# Designing a minibinder against ScpB

The target is ScpB, a subunit of the bacterial SMC-Scp complex, which helps organize chromosomes. The site is a largely helical surface with a nonpolar middle and several acidic residues around its edge. The binder has 67 residues and lays two helices across it. All structures here are models, and every effect on binding is a computational judgment, not a measurement.

Target sequence: MNNITKKIEAILFWRAEPISKKKLAEFLQIPVAEIEKEIATLESELHTRGIVLIRKEDEVMLGTAPEHSTLIERLTKEELHKELGKAGLETLSIVLYFGPVTRSEIDYIRGVNSTFVLRNLMVRGLVERSTNTEDQRSFLYKPTFQMLSFLGLTSVRDMPDYDSAQAELKNFKESQAQEDTSSKEESV

Starting binder: MRNRPRRILLRAARSLLRLLRRHYGDGGVGMPFSPYASPEEREEENEIGQELLREMEEYVAEEEAEE

Backbone model:
Amino acid sequence: MNNITKKIEAILFWRAEPISKKKLAEFLQIPVAEIEKEIATLESELHTRGIVLIRKEDEVMLGTAPEHSTLIERLTKEELHKELGKAGLETLSIVLYFGPVTRSEIDYIRGVNSTFVLRNLMVRGLVERSTNTEDQRSFLYKPTFQMLSFLGLTSVRDMPDYDSAQAELKNFKESQAQEDTSSKEESV
Amino acid sequence: MRNRPRRILLRAARSLLRLLRRHYGDGGVGMPFSPYASPEEREEENEIGQELLREMEEYVAEEEAEE
Repeated sequence: MNNITKKIEAILFWRAEPISKKKLAEFLQIPVAEIEKEIATLESELHTRGIVLIRKEDEVMLGTAPEHSTLIERLTKEELHKELGKAGLETLSIVLYFGPVTRSEIDYIRGVNSTFVLRNLMVRGLVERSTNTEDQRSFLYKPTFQMLSFLGLTSVRDMPDYDSAQAELKNFKESQAQEDTSSKEESV
Repeated sequence: MRNRPRRILLRAARSLLRLLRRHYGDGGVGMPFSPYASPEEREEENEIGQELLREMEEYVAEEEAEE
């Protein structure tokens, strides 16, 4: 496996969600045709392993091999019976009050990476994601209908202090922009 | 050192806890998941909601004690 193939594998593992071949090309600053060639190489290298490449239209992701689906289903069910824990409760609170929200915004508020906890919340049916129309490189996380039903809500806007919490988040994000580059990477 | 706004999180968590208490607390007359659910589905939904309530109560109490 060459260096570009390994970089794609790392990006797919880090992202843990479908990503377009165009986005991979943007991340690696190489032509899309080169990405397609390297994806085919990665797919061939992975096909006998516990993790495989999954393709859908112009997107790819890593997934568990279908031959282990029974094991993965069992582990998933066991996870659904566990407590959410501090990370889960924090992330759920952020998504409820500040969603739709990106993972990087959640990470800013929590101070740690939220990739795994967001996957757990999605498996539990509490959080869902959608494509960010302003930045196709990311997803927006928001509560599911099931989660709103648990709270007896028809909309997140009915939550206590919703507008003031949104304003507080906006002020926090503005104060965080002072050190690093601006968040001007949203292009459509 | 990470910039982590615990005050923002705690405010959101307190608000969520108030909602959970309204629906799953002892005096709550909450509306469980669906009026079309079977009795078994309603009981499971209630168990999930009460466990979430218990976890949120513990989280908020711990975070307030650190204040």

Binder helix 1 runs from target I109 and F172, past Y97, to L151. Helix 2 reaches from target F150 to K86 and E90. The starting design is the first lead, and each variant is built on the current lead and compared with it.

1. A12E, A13T and Y59W together give a predicted loss, and the lead is unchanged. In the lead, binder A12 rests on target Y97, A13 grazes target S93, and Y59 lies against target K86, L89 and E90, hydrogen bonding to E90. The variant has no reliable pose. Burying a charge at position 12 could be costly, but the three effects cannot be separated.

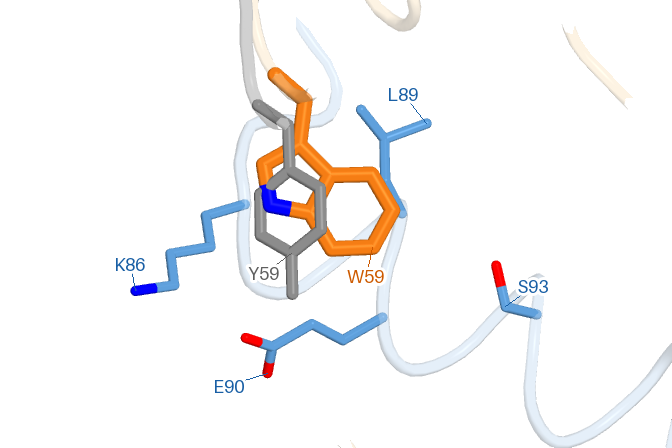
Y59W near target K86, L89, E90 and S93, with the old side chain gray, the new one orange and target residues blue. Each close-up shows one of several predicted models, with close polar atoms joined by dashes; some don't hold up in repeat predictions, and the text doesn't count them.

2. S15P is predicted to be neutral and is not kept. Proline retains serine's packing on target Y97 and P160 but loses the hydrogen bond to Y97. The pose shifts, and the salt bridge to target D161 passes from binder R18 to R11, so gains and losses may cancel.

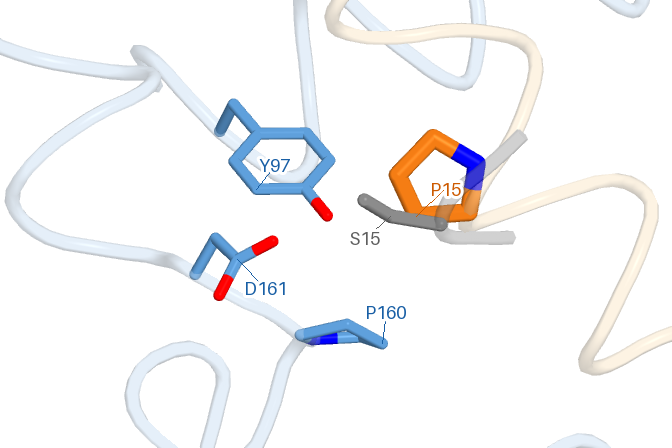
S15P with target Y97, P160 and D161.

3. R11F comes out level in the prediction, so the lead stands. Arginine's salt bridge with target E168 gives way to phenylalanine packing on target D161, S164 and A165. The ring's contact seems about as useful as the charge pair.

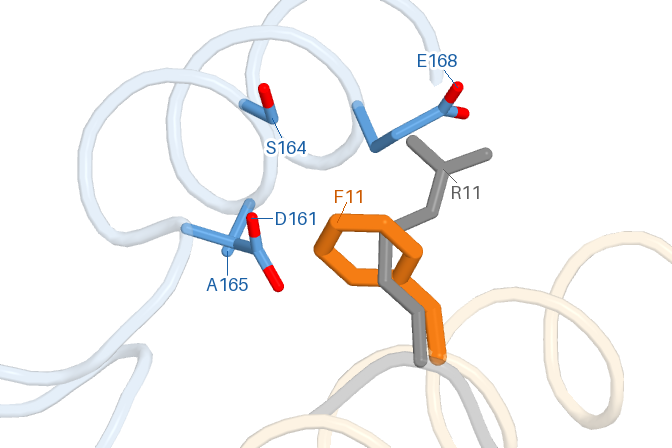
R11F beside target D161, S164, A165 and E168.

4. L20S is predicted to be deleterious and is dropped. Leucine packs against target L151, whereas the serine variant cannot be placed with confidence. A small polar side chain probably leaves this nonpolar patch poorly covered and may also weaken the binder's own core.

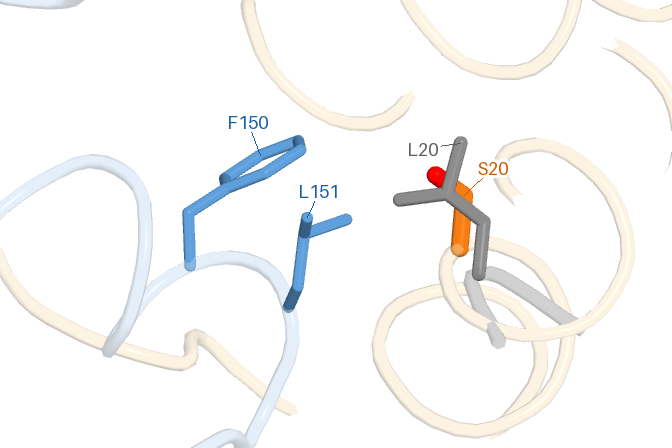
L20S near target F150 and L151.

5. I8L with F33L yields a predicted gain and becomes the current lead. Binder L8 meets the same target residues as isoleucine did: F98, E168 and F172. In the binder's loop, F33 rested on target S149, while L33 makes a backbone hydrogen bond to it and packs on target Q146 and F150. Binder L16 also reaches target S93. The loop changes more visibly, but neither substitution is tested alone.

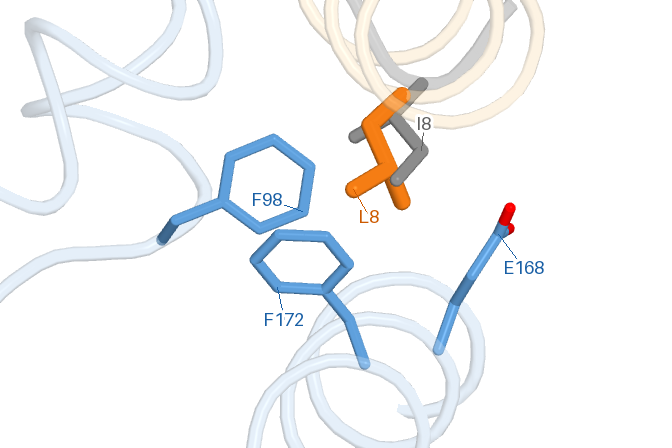
I8L among target F98, E168 and F172.

6. P5S comes out behind in the prediction and is set aside. Proline packs on target I109, and serine touches both I109 and F172, so the local contacts do not explain the result. Farther along helix 1, R11 gains packing on target E168, while R18 and H23 lose theirs on target P160 and L151.

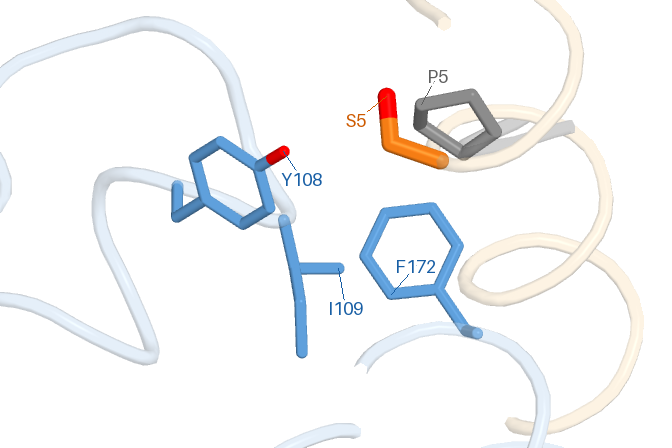
P5S with target Y108, I109 and F172.

7. R4E, A13Y and E44K bring a large predicted loss and are discarded. In the lead, binder R4 lies on target F172, while A13 and E44 only brush target S93 and K77, respectively. No dependable pose emerges for the variant. Glutamate may be repelled by the acidic target helix nearby, or tyrosine may be too large for position 13, but the cause is unresolved.

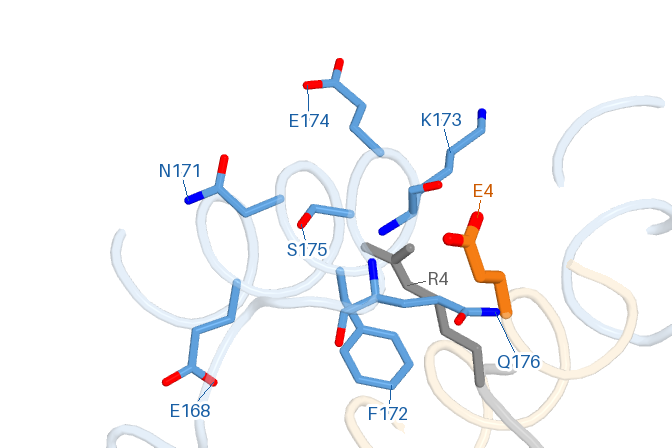
R4E alongside target E168, F172, S175 and Q176.

8. L52F is a predicted loss, leaving the lead in place. Leucine on helix 2 lightly touches target L84, L89, L92 and F150, whereas phenylalanine only skims target G85. Binder I48 also loses its packing on target F150. The ring apparently fits this nonpolar space less well than leucine.

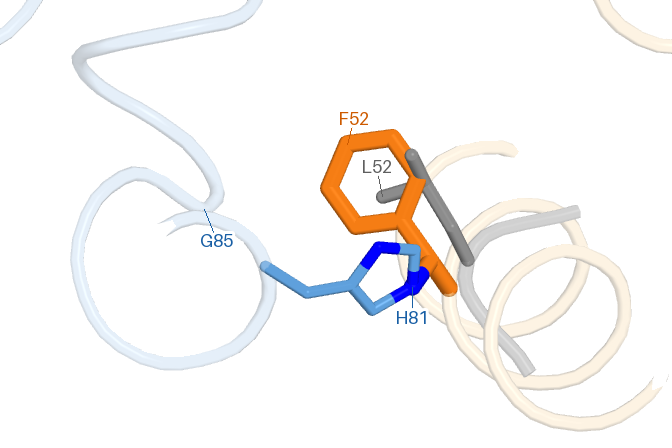
L52F near target H81 and G85, with the old binder laid onto the new pose.

9. L16F comes out ahead in the prediction and is carried forward. Phenylalanine keeps leucine's contacts with target L92, S93, L96 and L151 and adds Y97 and M147. A few contacts lapse elsewhere, including that of binder L20 with target L151. The larger side chain probably fills this mostly hydrophobic pocket more completely.

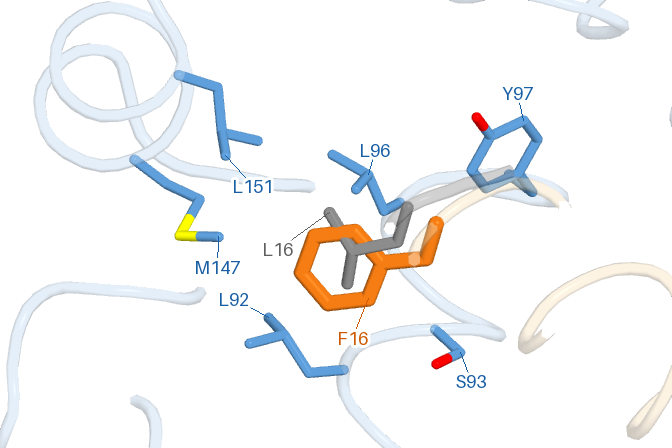
L16F among target L92, S93, L96, Y97, M147 and L151.

10. R2W with L52S is predicted to be deleterious, and neither is adopted. Position 2 makes no lasting target contact with either side chain. Binder S52 exchanges leucine's light nonpolar contacts for packing on target H81 and a hydrogen bond to its backbone. The pose shifts, and binder A12 and F16 lose target S93. Together with variant 8, this suggests that leucine helps seat the helices, although R2W may contribute.

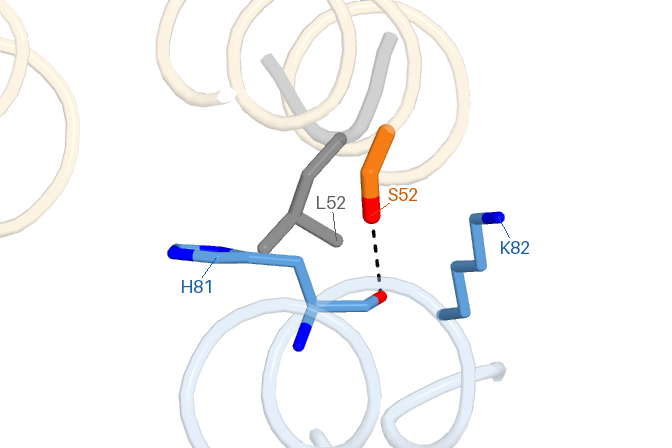
L52S near target H81 and K82, with the old binder laid onto the new pose.

11. Y24F is predicted to be beneficial and becomes the current lead. Both rings pack on target F150, but phenylalanine lacks tyrosine's hydrogen bond to the F150 backbone. The contacts alone do not account for the gain. One possibility is that the bond did not repay the cost of taking the hydroxyl out of water.

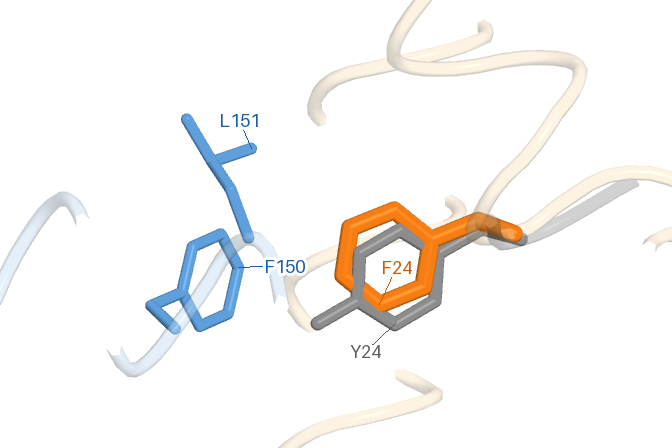
Y24F beside target F150 and L151.

12. P5S, G49M and E51S are together neutral in the prediction and are not retained. Binder S5 keeps target I109 and F172 but loses Y108. M49 packs on target F150 and L151, where glycine hardly reached F150, and S51 removes a negative charge near target E83. However, binder F24 and I48 lose F150, and H23 loses L151. Methionine may simply displace its neighbors from the patch.

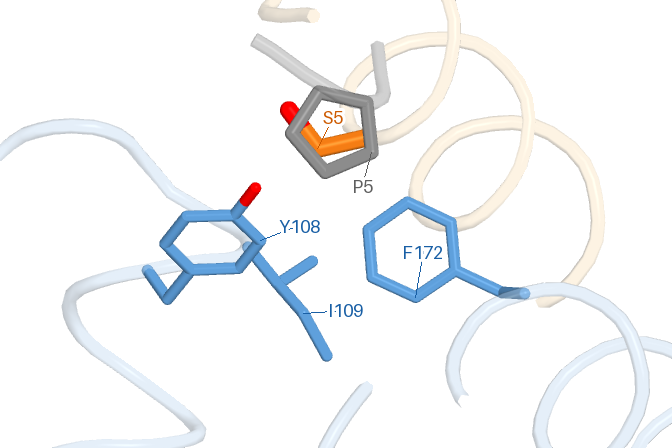
P5S near target Y108, I109 and F172.

13. R22Q makes no predicted difference, and arginine stays. It packs on target P160, which glutamine scarcely reaches. This peripheral contact appears to contribute little.

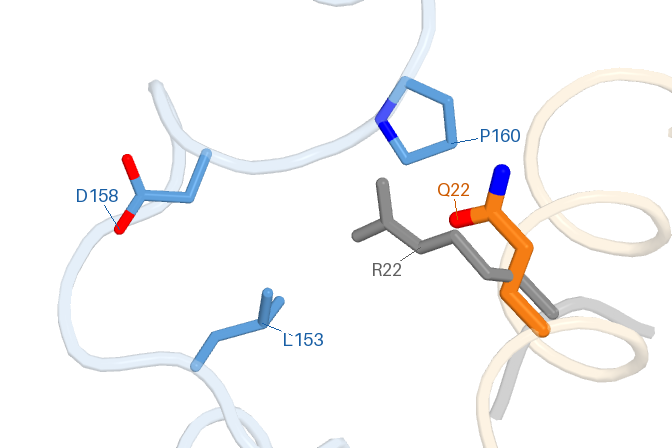
R22Q with target L153, D158 and P160.

14. E55Q is predicted to be neutral, so the lead is unchanged. Glutamate sits near the like charge of target E83, but it also packs on E83 and L89 and accepts hydrogen bonds from the backbone of target L84 and G85. Glutamine keeps only the L89 contact. Relief from repulsion plausibly offsets the lost bonds.

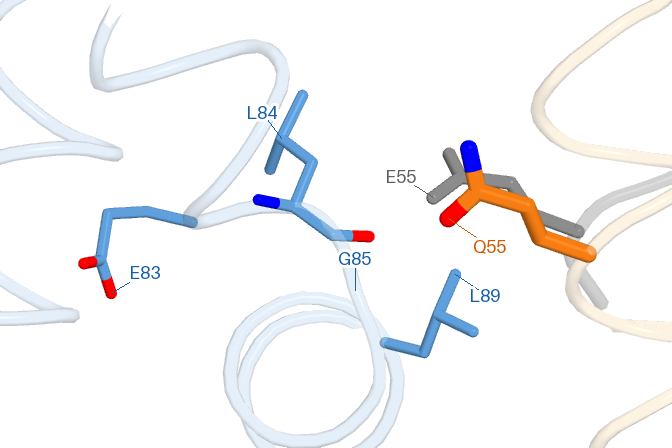
E55Q beside target E83, L84, G85 and L89.

15. P5S, R11F and I48F produce a predicted gain, and all three enter the lead. Binder S5 again loses target Y108. F11 gives up arginine's hydrogen bond to target S164 and salt bridge with E168, and spreads over target D161, S164, A165 and E168. F48 keeps target F150 and trades L80 and H81 for L126. In earlier leads, P5S alone was a predicted loss and R11F alone was neutral. The new nonpolar packing of F48 is thus a plausible source of the gain, but no variant isolates it.

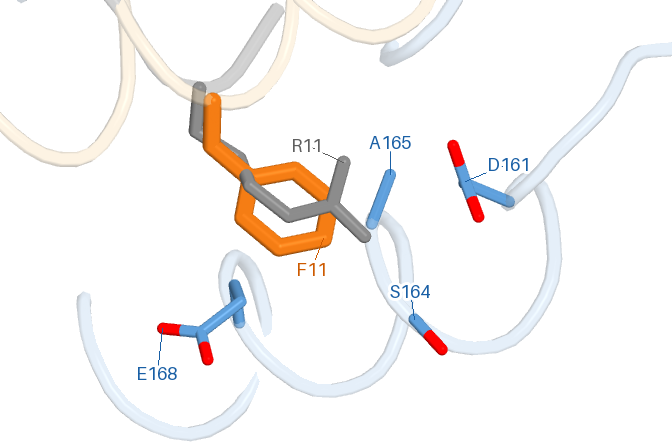
R11F against target D161, S164, A165 and E168.

16. E45T comes out even in the prediction and is not taken up. Threonine packs on target F150, which glutamate only grazes. With binder F24, L33 and F48 already around that ring, another contact may add little.

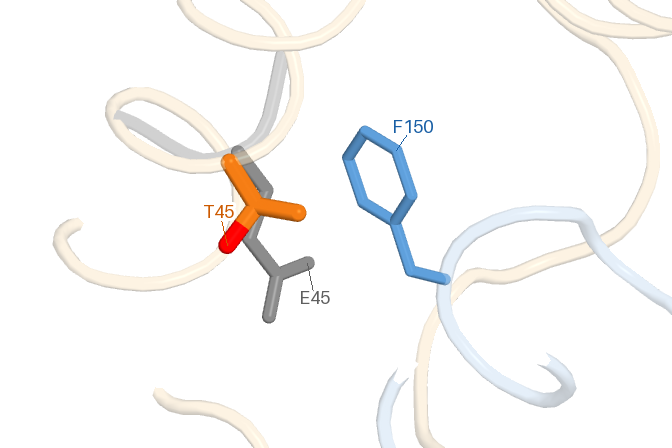
E45T next to target F150.

17. Y59W causes a large predicted loss and is rejected. Tryptophan still packs on target K86, L89 and E90, but tyrosine's hydrogen bond to E90 is gone, and binder A12 loses target S93. The hydroxyl, the smaller ring or both probably matter. This substitution may therefore have contributed to the predicted loss in variant 1.

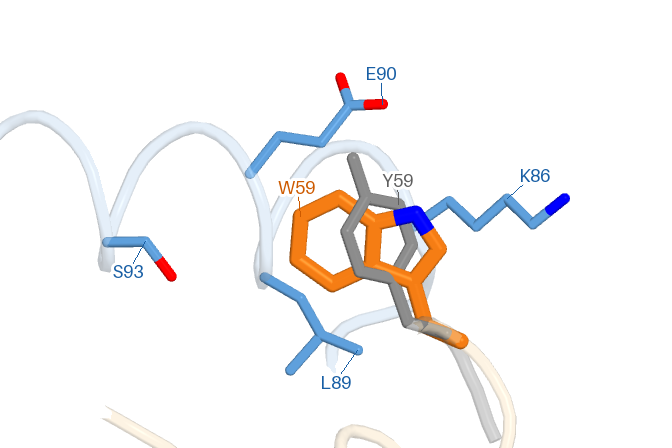
Y59W with target K86, L89, E90 and S93.

The best design is variant 15, which carries P5S, I8L, R11F, L16F, Y24F, F33L and I48F. It comes out far ahead of the starting binder in the prediction, and its interface is modeled with confidence.

Final binder: MRNRSRRLLLFAARSFLRLLRRHFGDGGVGMPLSPYASPEEREEENEFGQELLREMEEYVAEEEAEE

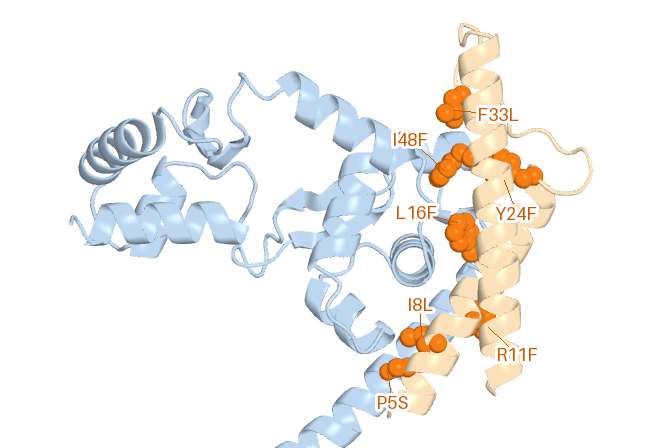
The final complex, with the target pale blue, the binder pale orange and side chains that differ from the start as orange spheres.

Against ScpB, the predictions favor a closely fitted nonpolar center. On helix 1, binder L8 lies against target F98 and F172, a small A12 sits by target Y97, and phenylalanine at 16 fills the space between target L92, L96 and L151. Around target F150 and L151, the best design places hydrophobic side chains at 19, 24, 33 and 48, with phenylalanine preferred to tyrosine at 24.

At the edges, the predictions favor keeping binder Y59 and its hydrogen bond to target E90. The best design also retains salt bridges from binder R18 to target D161 and from E63 to target K86, and backbone hydrogen bonds through binder E55. Positions 11, 22, 45 and 55 tolerate the alternatives tried. The substitutions to avoid, on these predictions, are serine at 20, phenylalanine and perhaps serine at 52, and above all tryptophan at 59.